The target was an Actinomycetes protein annotated as "arsenate reductase and related proteins, glutaredoxin family".

Target sequence: MKRLYIDKVHPEVFKALAAASQAASDAAEEAGLGLDLVELVKVRASQINGCLICLSIHMDVAREAGVPQRKLDLLTSWQEKKSPFTDEERAALALAEEVTRVDDTLAMDRALEIAGDAFTPEQVSAIAWNTIMIGAMNRLSIVSGHPPRR

Starting minibinder sequence: NELMKLLLSASEFYVDQVEEDEEEDDDDDDDDFSFEDFQAKQRFRRFQWILRKRLRELMGEGGAEELVEEIEEMDPEELYEFAKKLIKILKANQ

This is the structural model for those sequences.
């Protein structure tokens, strides 16, 4: 049986998801977040979920948005105190971890508190929404088996 | 000078991505919004976002706003041509 591209089987569902993803991106920019931070979050979420095509796309976009390759190389270890991530990046990554995993309510509460200290409510909401959207795209891509671009 | 290198890299990346899209099969007999349509739209919007940031950094917030507004109004063909023009200008300064 050929692999089902569920976005092609139900294009109306995919169209709605794509519109929501665009709205999340718009909200992040309107809130004053940089594409570099948003893409860093998306790379991390894609690492956690193991999405091949999403990693391929967002690693490239993160670099072009200005994230140094060294930060991307060390991203899985971002929690270590000596890692090269700023307090702002660490706050966003902490929230992204919990929104991606959704398996520890106390950790979620702490991540939201840390994010609230570093970001405005609009920024916290946009980080969370962009993490939700990439999580959905990760799952869609894994289920469908979309190959990475060459 | 670092800002110009970043801007050049992003512009070359965008131009390469657009030209790669033109080499793929055209699905003009399918009206449904596809994964490929979504990705192309995302590349366009992300490059606009990068341009706004880089131009503001290079020219200052007030100095960039007129060009930023022009970029926001560009369609994909206009942005592609703008990116190609920008690459030529940036390479001439190397």
């Amino acid at each position: 049986m050929k692999r089902l591209y569920i976005d092609k089987v139900h294009p109306e569902v995919f169209k709605a998801l794509a519109a929501a993803s665009q709205a999340a991106s718009d909200a992040a920019e309107e809130a004053g977040l940089g594409l570099d931070l948003v893409e860093l979050v998306k790379v991390r979420a894609s690492q956690i979920n193991g999405c091949l095509i999403c990693l391929s796309i967002h690693m490239d976009v993160a670099r072009e948005a200005g994230v140094p390759q060294r930060k991307l190389d060390l991203l899985t270890s971002w929690q270590e105190k000596k890692s090269p991530f700023t307090d702002e990046e660490r706050a966003a990554l902490a929230l992204a971890e919990e929104v991606t995993r959704v398996d520890d309510t106390l950790a979620m509460d702490r991540a939201l508190e840390i994010a609230g200290d570093a970001f405005t409510p609009e920024q916290v909401s946009a980080i969370a929404w962009n993490t939700i959207m990439i999580g959905a795209m990760n799952r869609l891509s894994i289920v469908s088996g979309h190959p990475p671009r060459r | 000078n670092e800002l110009m290198k970043l801007l050049l890299s992003a512009s070359e990346f965008y131009v390469d991505q657009v030209e790669e899209d033109e080499e793929e099969d055209d699905d003009d007999d399918d009206d449904d919004f596809s994964f490929e349509d979504f990705q192309a739209k995302q590349r366009f919007r992300r490059f606009q976002w990068i341009l706004r940031k880089r131009l503001r950094e290079l020219m200052g917030e007030g100095g960039a706003e007129e060009l930023v507004e022009e970029i926001e109004e560009m369609d994909p063909e206009e942005l592609y041509e703008f990116a190609k023009k920008l690459i030529k200008i940036l390479k001439a300064n190397q």

All structures and binding effects described here were computed rather than measured.

The first candidate, Asp32Gly, made no appreciable difference to predicted binding, so the starting design remained the baseline. Asp32, in a binder loop, had rested against target Pro11. Glycine gave up that contact, while binder Phe35 gained a backbone hydrogen bond to target Asp7 and binder Glu36 came close to that same acid.

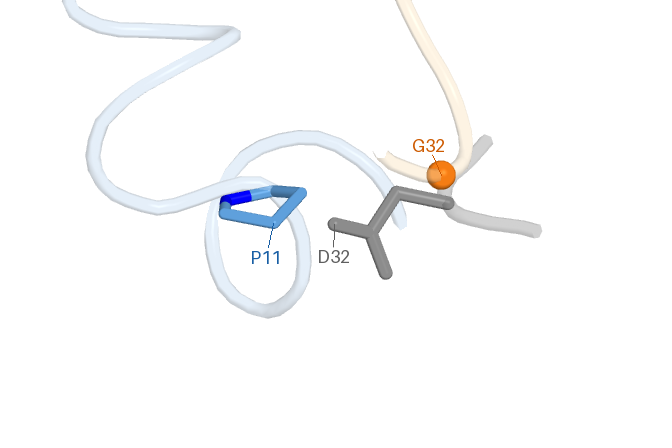
Asp32Gly beside target Pro11, with the old side chain in gray, the new residue in orange and the target in blue. Only one of the repeated predictions is pictured each time, with dashes for its possible hydrogen bonds; the description keeps to bonds found in a majority of the models.

Asp21Leu was disfavored by the calculation. On the binder's first helix, Asp21 had formed a salt bridge with target Arg149, which leucine only grazed. Binder Gln17 also lost its hydrogen bonding to that arginine, and binder Glu20 its packing, suggesting that the aspartate helped hold Arg149 within a polar network.

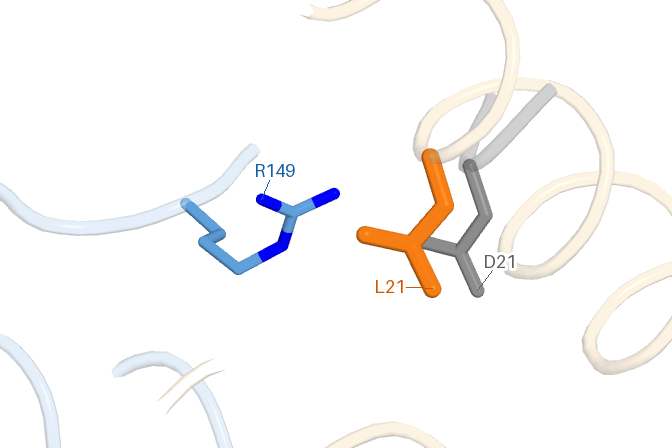
Asp21Leu beside target Arg149.

Phe13His/Glu20Tyr/Phe38Val/Trp49Thr was expected to hurt. Tyr20 could not keep the salt bridge to target Arg149. On the binder's second helix, Val38 no longer reached target Ser21 or Met137, and Thr49 kept only target Leu35. Smaller side chains probably covered the surface less well, although no single mutation could be blamed.

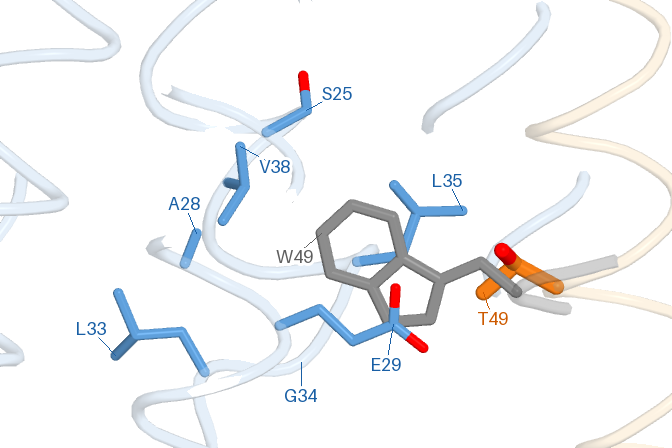
Trp49Thr with target residues including Glu29, Gly34 and Leu35.

Phe13Tyr came out neutral in the calculation and was not kept. The ring, on the first helix, still lay against target Asp60 and Glu64, and it added a hydrogen bond to Asp60. That bond may merely have replaced one with water.

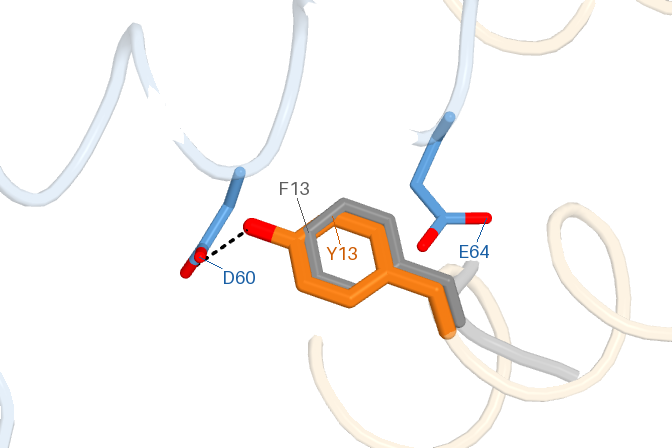
Phe13Tyr beside target Asp60 and Glu64.

For Phe13Asp/Phe33Ala/Phe38Tyr/Arg52Leu, the predicted effect was strongly negative. The binder could not be placed reliably, leaving only the old contacts as clues. Asp13 put an acid where a ring had met target Asp60 and Glu64, Ala33 removed a loop ring from target Phe14, Lys15 and Ala18, and Leu52 lacked the charge to pair with target Glu29.

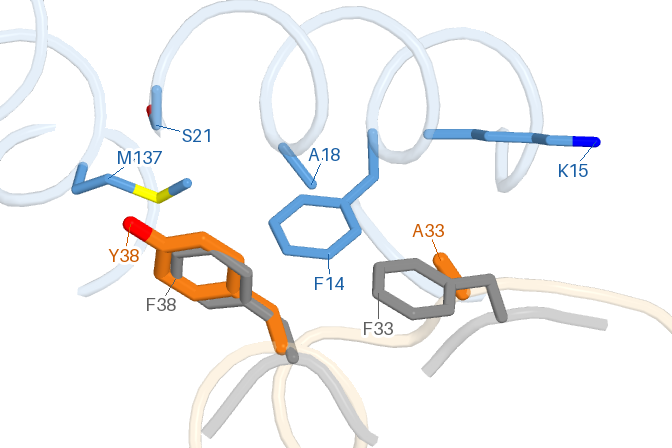
Phe38Tyr and Phe33Ala with target Phe14, Lys15, Ala18, Ser21 and Met137.

Arg46Glu was expected neither to help nor to hurt, and the baseline stood. This second-helix position stayed against target Leu35 and Val61. Reversing its charge removed a likely repulsion from target Lys42 but turned a salt bridge with target Glu39 into a meeting of acids, and these effects may have offset each other.

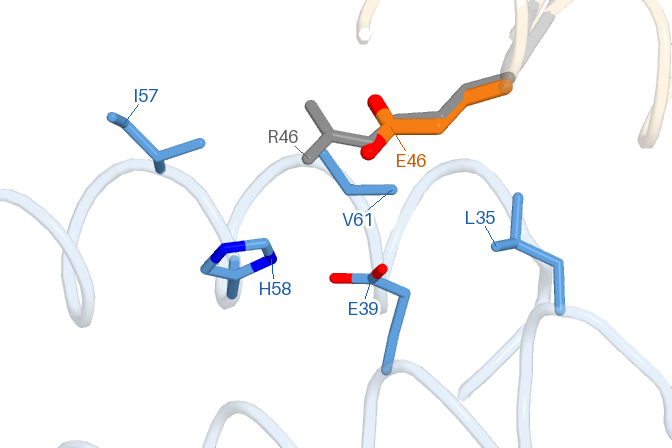
Arg46Glu with target residues including Leu35, Glu39 and Val61.

Phe38Tyr alone left the prediction about level and was set aside. Tyrosine preserved the ring's contacts with target Phe14, Ala18, Ser21 and Met137 and added a hydrogen bond to Ser21. The site apparently tolerated a hydroxyl, so this mutation by itself did not account for the earlier combination's large drop.

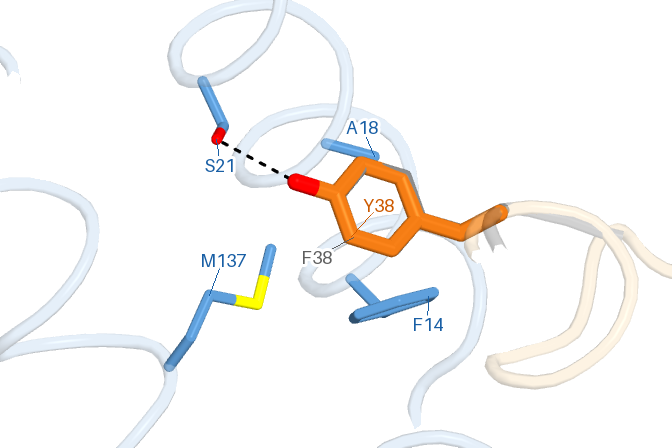
Phe38Tyr among target Phe14, Ala18, Ser21 and Met137.

The calculation disfavored Arg52Ile. Arg52 had reached from the binder's second helix to form a salt bridge with target Glu29, whereas isoleucine found no lasting partner. This acidic spot seemed to call for a long, positively charged side chain.

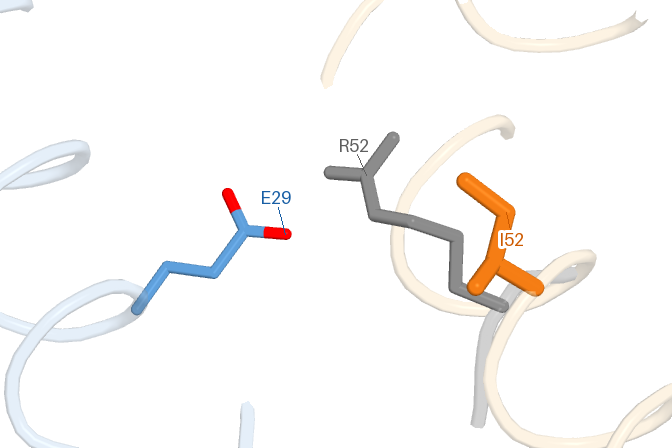
Arg52Ile beside target Glu29.

Phe13Trp was favored by the calculation and entered the baseline. Phenylalanine had lain against target Asp60 and Glu64, while tryptophan met Val61 and Glu64. The larger ring plausibly buried more nonpolar surface by reaching the valine, which tyrosine had not done.

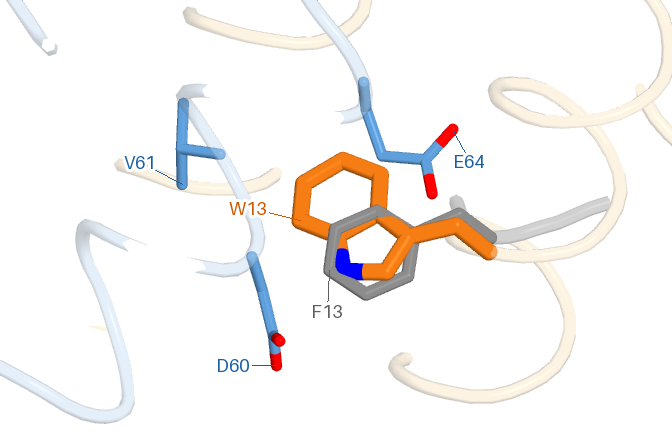
Phe13Trp with target Asp60, Val61 and Glu64.

Asp29Ser had a negligible predicted effect and was not retained. Neither side chain at this binder loop position engaged the target consistently. A backbone hydrogen bond appeared between binder Phe35 and target Asp7, again without evident benefit.

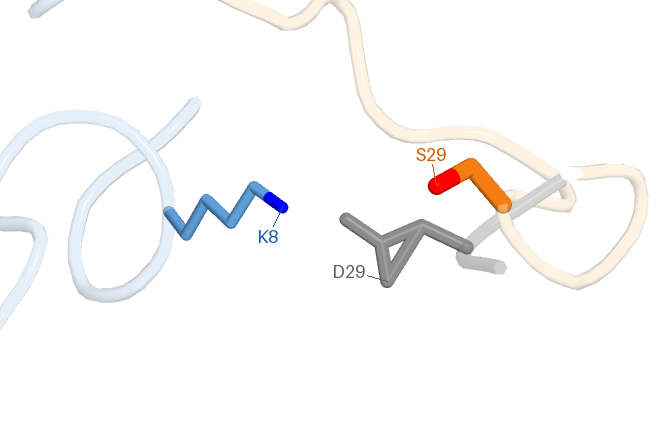
Asp29Ser shown with target Lys8.

With Trp49Arg, predicted binding stayed about the same, and the baseline kept its tryptophan. Arginine maintained the packing against target Glu29 and Leu35, adding a salt bridge to Glu29 and a hydrogen bond to the backbone of target Leu33. Changes elsewhere may have cancelled any gain: binder Arg54 lost its hydrogen bond to the backbone of target Ala65, and binder Asp32 approached the like charge of target Glu12.

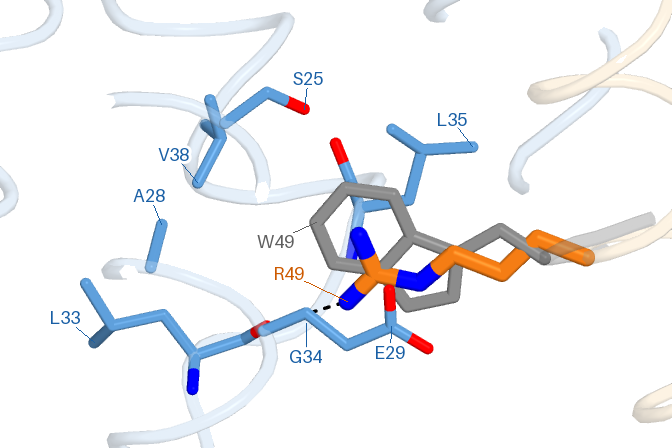
Trp49Arg with target residues including Glu29, Leu33 and Leu35.

The predicted effect of Trp13Phe/Phe33Met/Lys41Glu/Gln48Arg was negative. Phe13 gave up target Val61, Met33 lost target Ala18, and binder Gln17 lost a hydrogen bond to target Arg149. Binder positions 41 and 48 had no persistent target partners before or after. Undoing the favored tryptophan probably contributed, though the other mutations may have too.

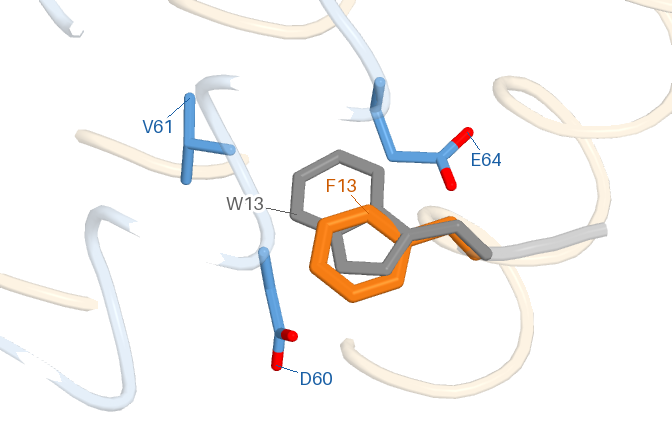
Trp13Phe with target Asp60, Val61 and Glu64.

Arg46Asp was expected to help and was carried forward. Aspartate stayed against target Leu35 and Val61 and ended the like-charge pairing with target Lys42, but it replaced the salt bridge to target Glu39 with neighboring negative charges. Glutamate had made the same contacts without benefit on the earlier baseline, so these did not explain the gain. The shorter side chain may simply have fitted better.

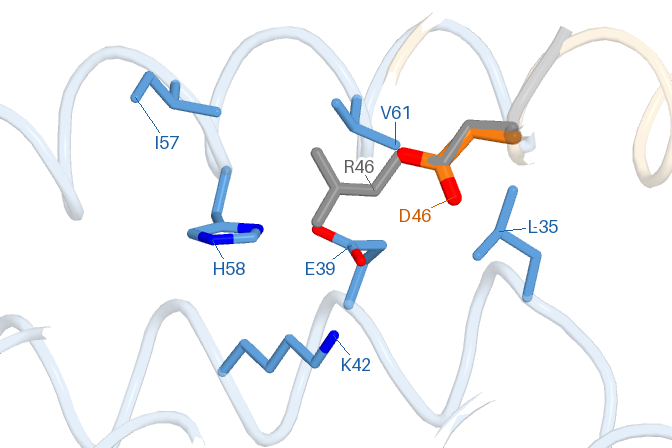
Arg46Asp with target residues including Leu35, Glu39, Lys42 and Val61.

Ala10His/Gln17Asp/Asp21Trp/Gln39Tyr was heavily disfavored by the calculation. The binder shifted, and His10 lost the backbone hydrogen bond to target Glu64, while Asp17 and Trp21 let go of target Arg149. Binder Ser9 and Trp13 also parted from Glu64. New contacts, including a hydrogen bond from binder Tyr39 to target His58, apparently could not make up for the disrupted hold of the first helix.

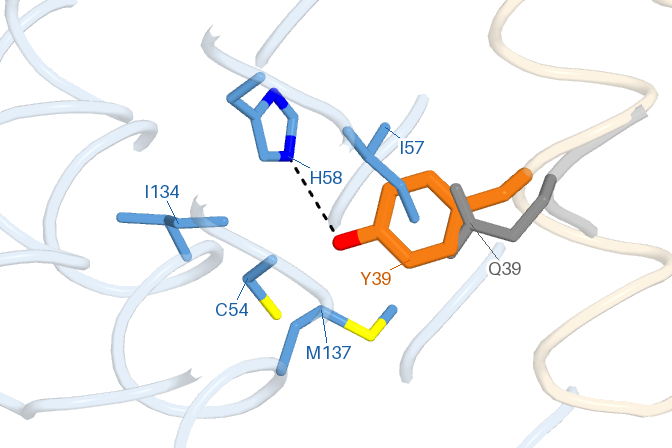
Gln39Tyr with target residues including Ile57 and His58.

Ala10Val/Glu24Thr/Phe35Leu/Phe38Leu had a negative predicted effect. Val10 added packing against target Glu64, but Thr24 dropped a salt bridge to target Arg149. On the binder's second helix, Leu35 lost target Ile53 and Leu38 lost target Ser21. The missing charge, the missing rings or both could have been responsible.

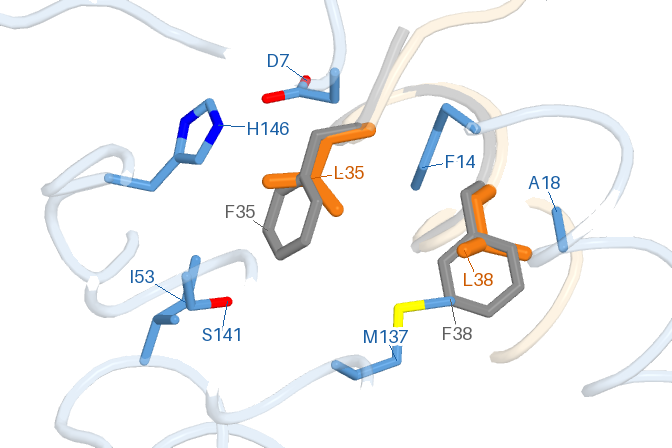
Phe35Leu and Phe38Leu with target residues including Phe14, Ile53, Met137 and His146.

The calculation favored Leu6Lys/Glu20Leu/Trp49Arg/Leu55Phe, which became the baseline. Leu20 gave up a salt bridge but lay along target Arg149 and Arg150, whose hydrocarbon stems can suit a nonpolar neighbor, and binder Asp16 gained a salt bridge to Arg150. Binder Arg49 again bonded to target Glu29 and the Leu33 backbone. Lys6 only brushed the target, and Phe55 did not engage it. Since Trp49Arg alone had been neutral earlier, Leu20 was a plausible contributor, but its effect was never isolated.

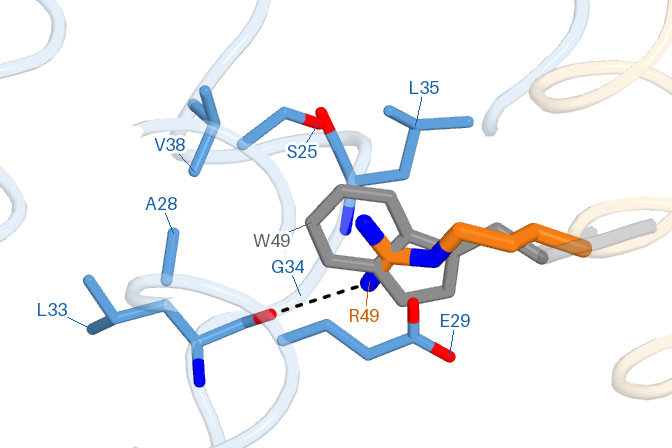
Trp49Arg near target residues including Glu29, Leu33, Gly34 and Leu35.

Ala10Glu/Asp16Ile/Ser34His/Arg49His was expected to hurt severely. No dependable arrangement of the complex emerged, so any explanation was tentative. Glu10 introduced an acid where alanine had adjoined target Glu64, Ile16 removed the partner charge for target Arg150, and His49 was probably a poor substitute for arginine at target Glu29. His34 added bulk where the binder loop had met target Lys8.

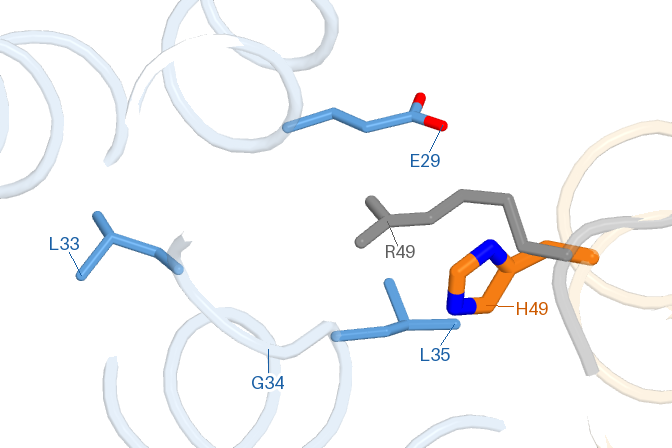
Arg49His with target Glu29, Leu33, Gly34 and Leu35.

Asp32Gly, tried on the updated baseline, was again neutral in the calculation and was not adopted. Glycine made only glancing contact with target Pro11, suggesting that the aspartate's packing there mattered little.

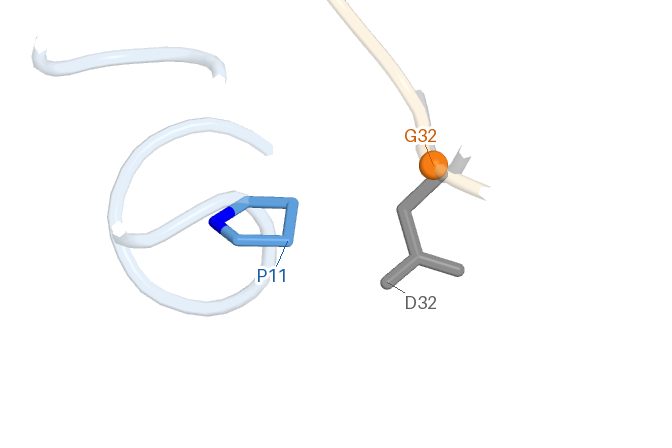
Asp32Gly beside target Pro11.

The best design overall carried Leu6Lys/Phe13Trp/Glu20Leu/Arg46Asp/Trp49Arg/Leu55Phe. The calculation strongly favored it over the start, and its interface was modelled with confidence.

Final sequence: NELMKKLLSASEWYVDQVELDEEEDDDDDDDDFSFEDFQAKQRFRDFQRILRKRFRELMGEGGAEELVEEIEEMDPEELYEFAKKLIKILKANQ

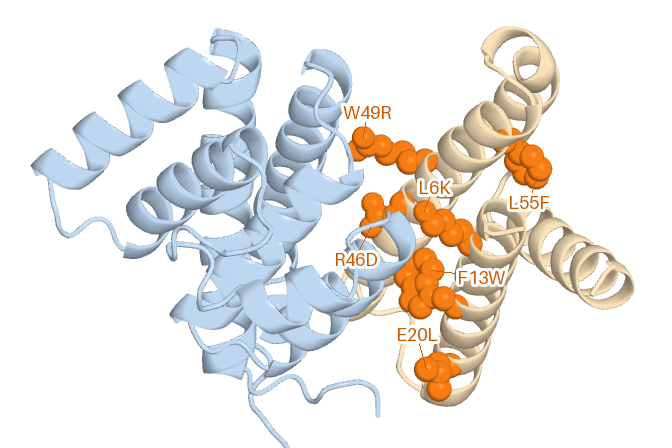
The final complex, with the target in pale blue, the binder in pale orange and the mutated side chains as orange spheres.

On the binder's first helix, the predictions favored tryptophan at position 13 against target Val61 and Glu64, with binder Ser9 and Ala10 hydrogen bonding to Glu64. They also favored a polar network around target Arg149 and Arg150, supplied by binder Asp16, Gln17, Asp21 and Glu24, with Leu20 alongside. Within that network, Asp21 had the most direct support.

In the loop and second helix, the preferred designs kept aromatic rings at binder positions 33, 35 and 38 around target Phe14, although the evidence against smaller residues came only from combined mutations. The predictions favored a short aspartate at position 46, against target Leu35 and Val61, and arginine at 52 for target Glu29. Position 49 accepted either tryptophan or arginine along target Glu29 and Leu35.

The predictions argued against replacing binder Asp21 or Arg52 with nonpolar residues, and against altering several interface anchors at once in ways that removed their rings or polar partners. Extra hydrogen bonds from tyrosine at 13 or 38, and trimming the loop acids at 29 or 32, brought no predicted gain.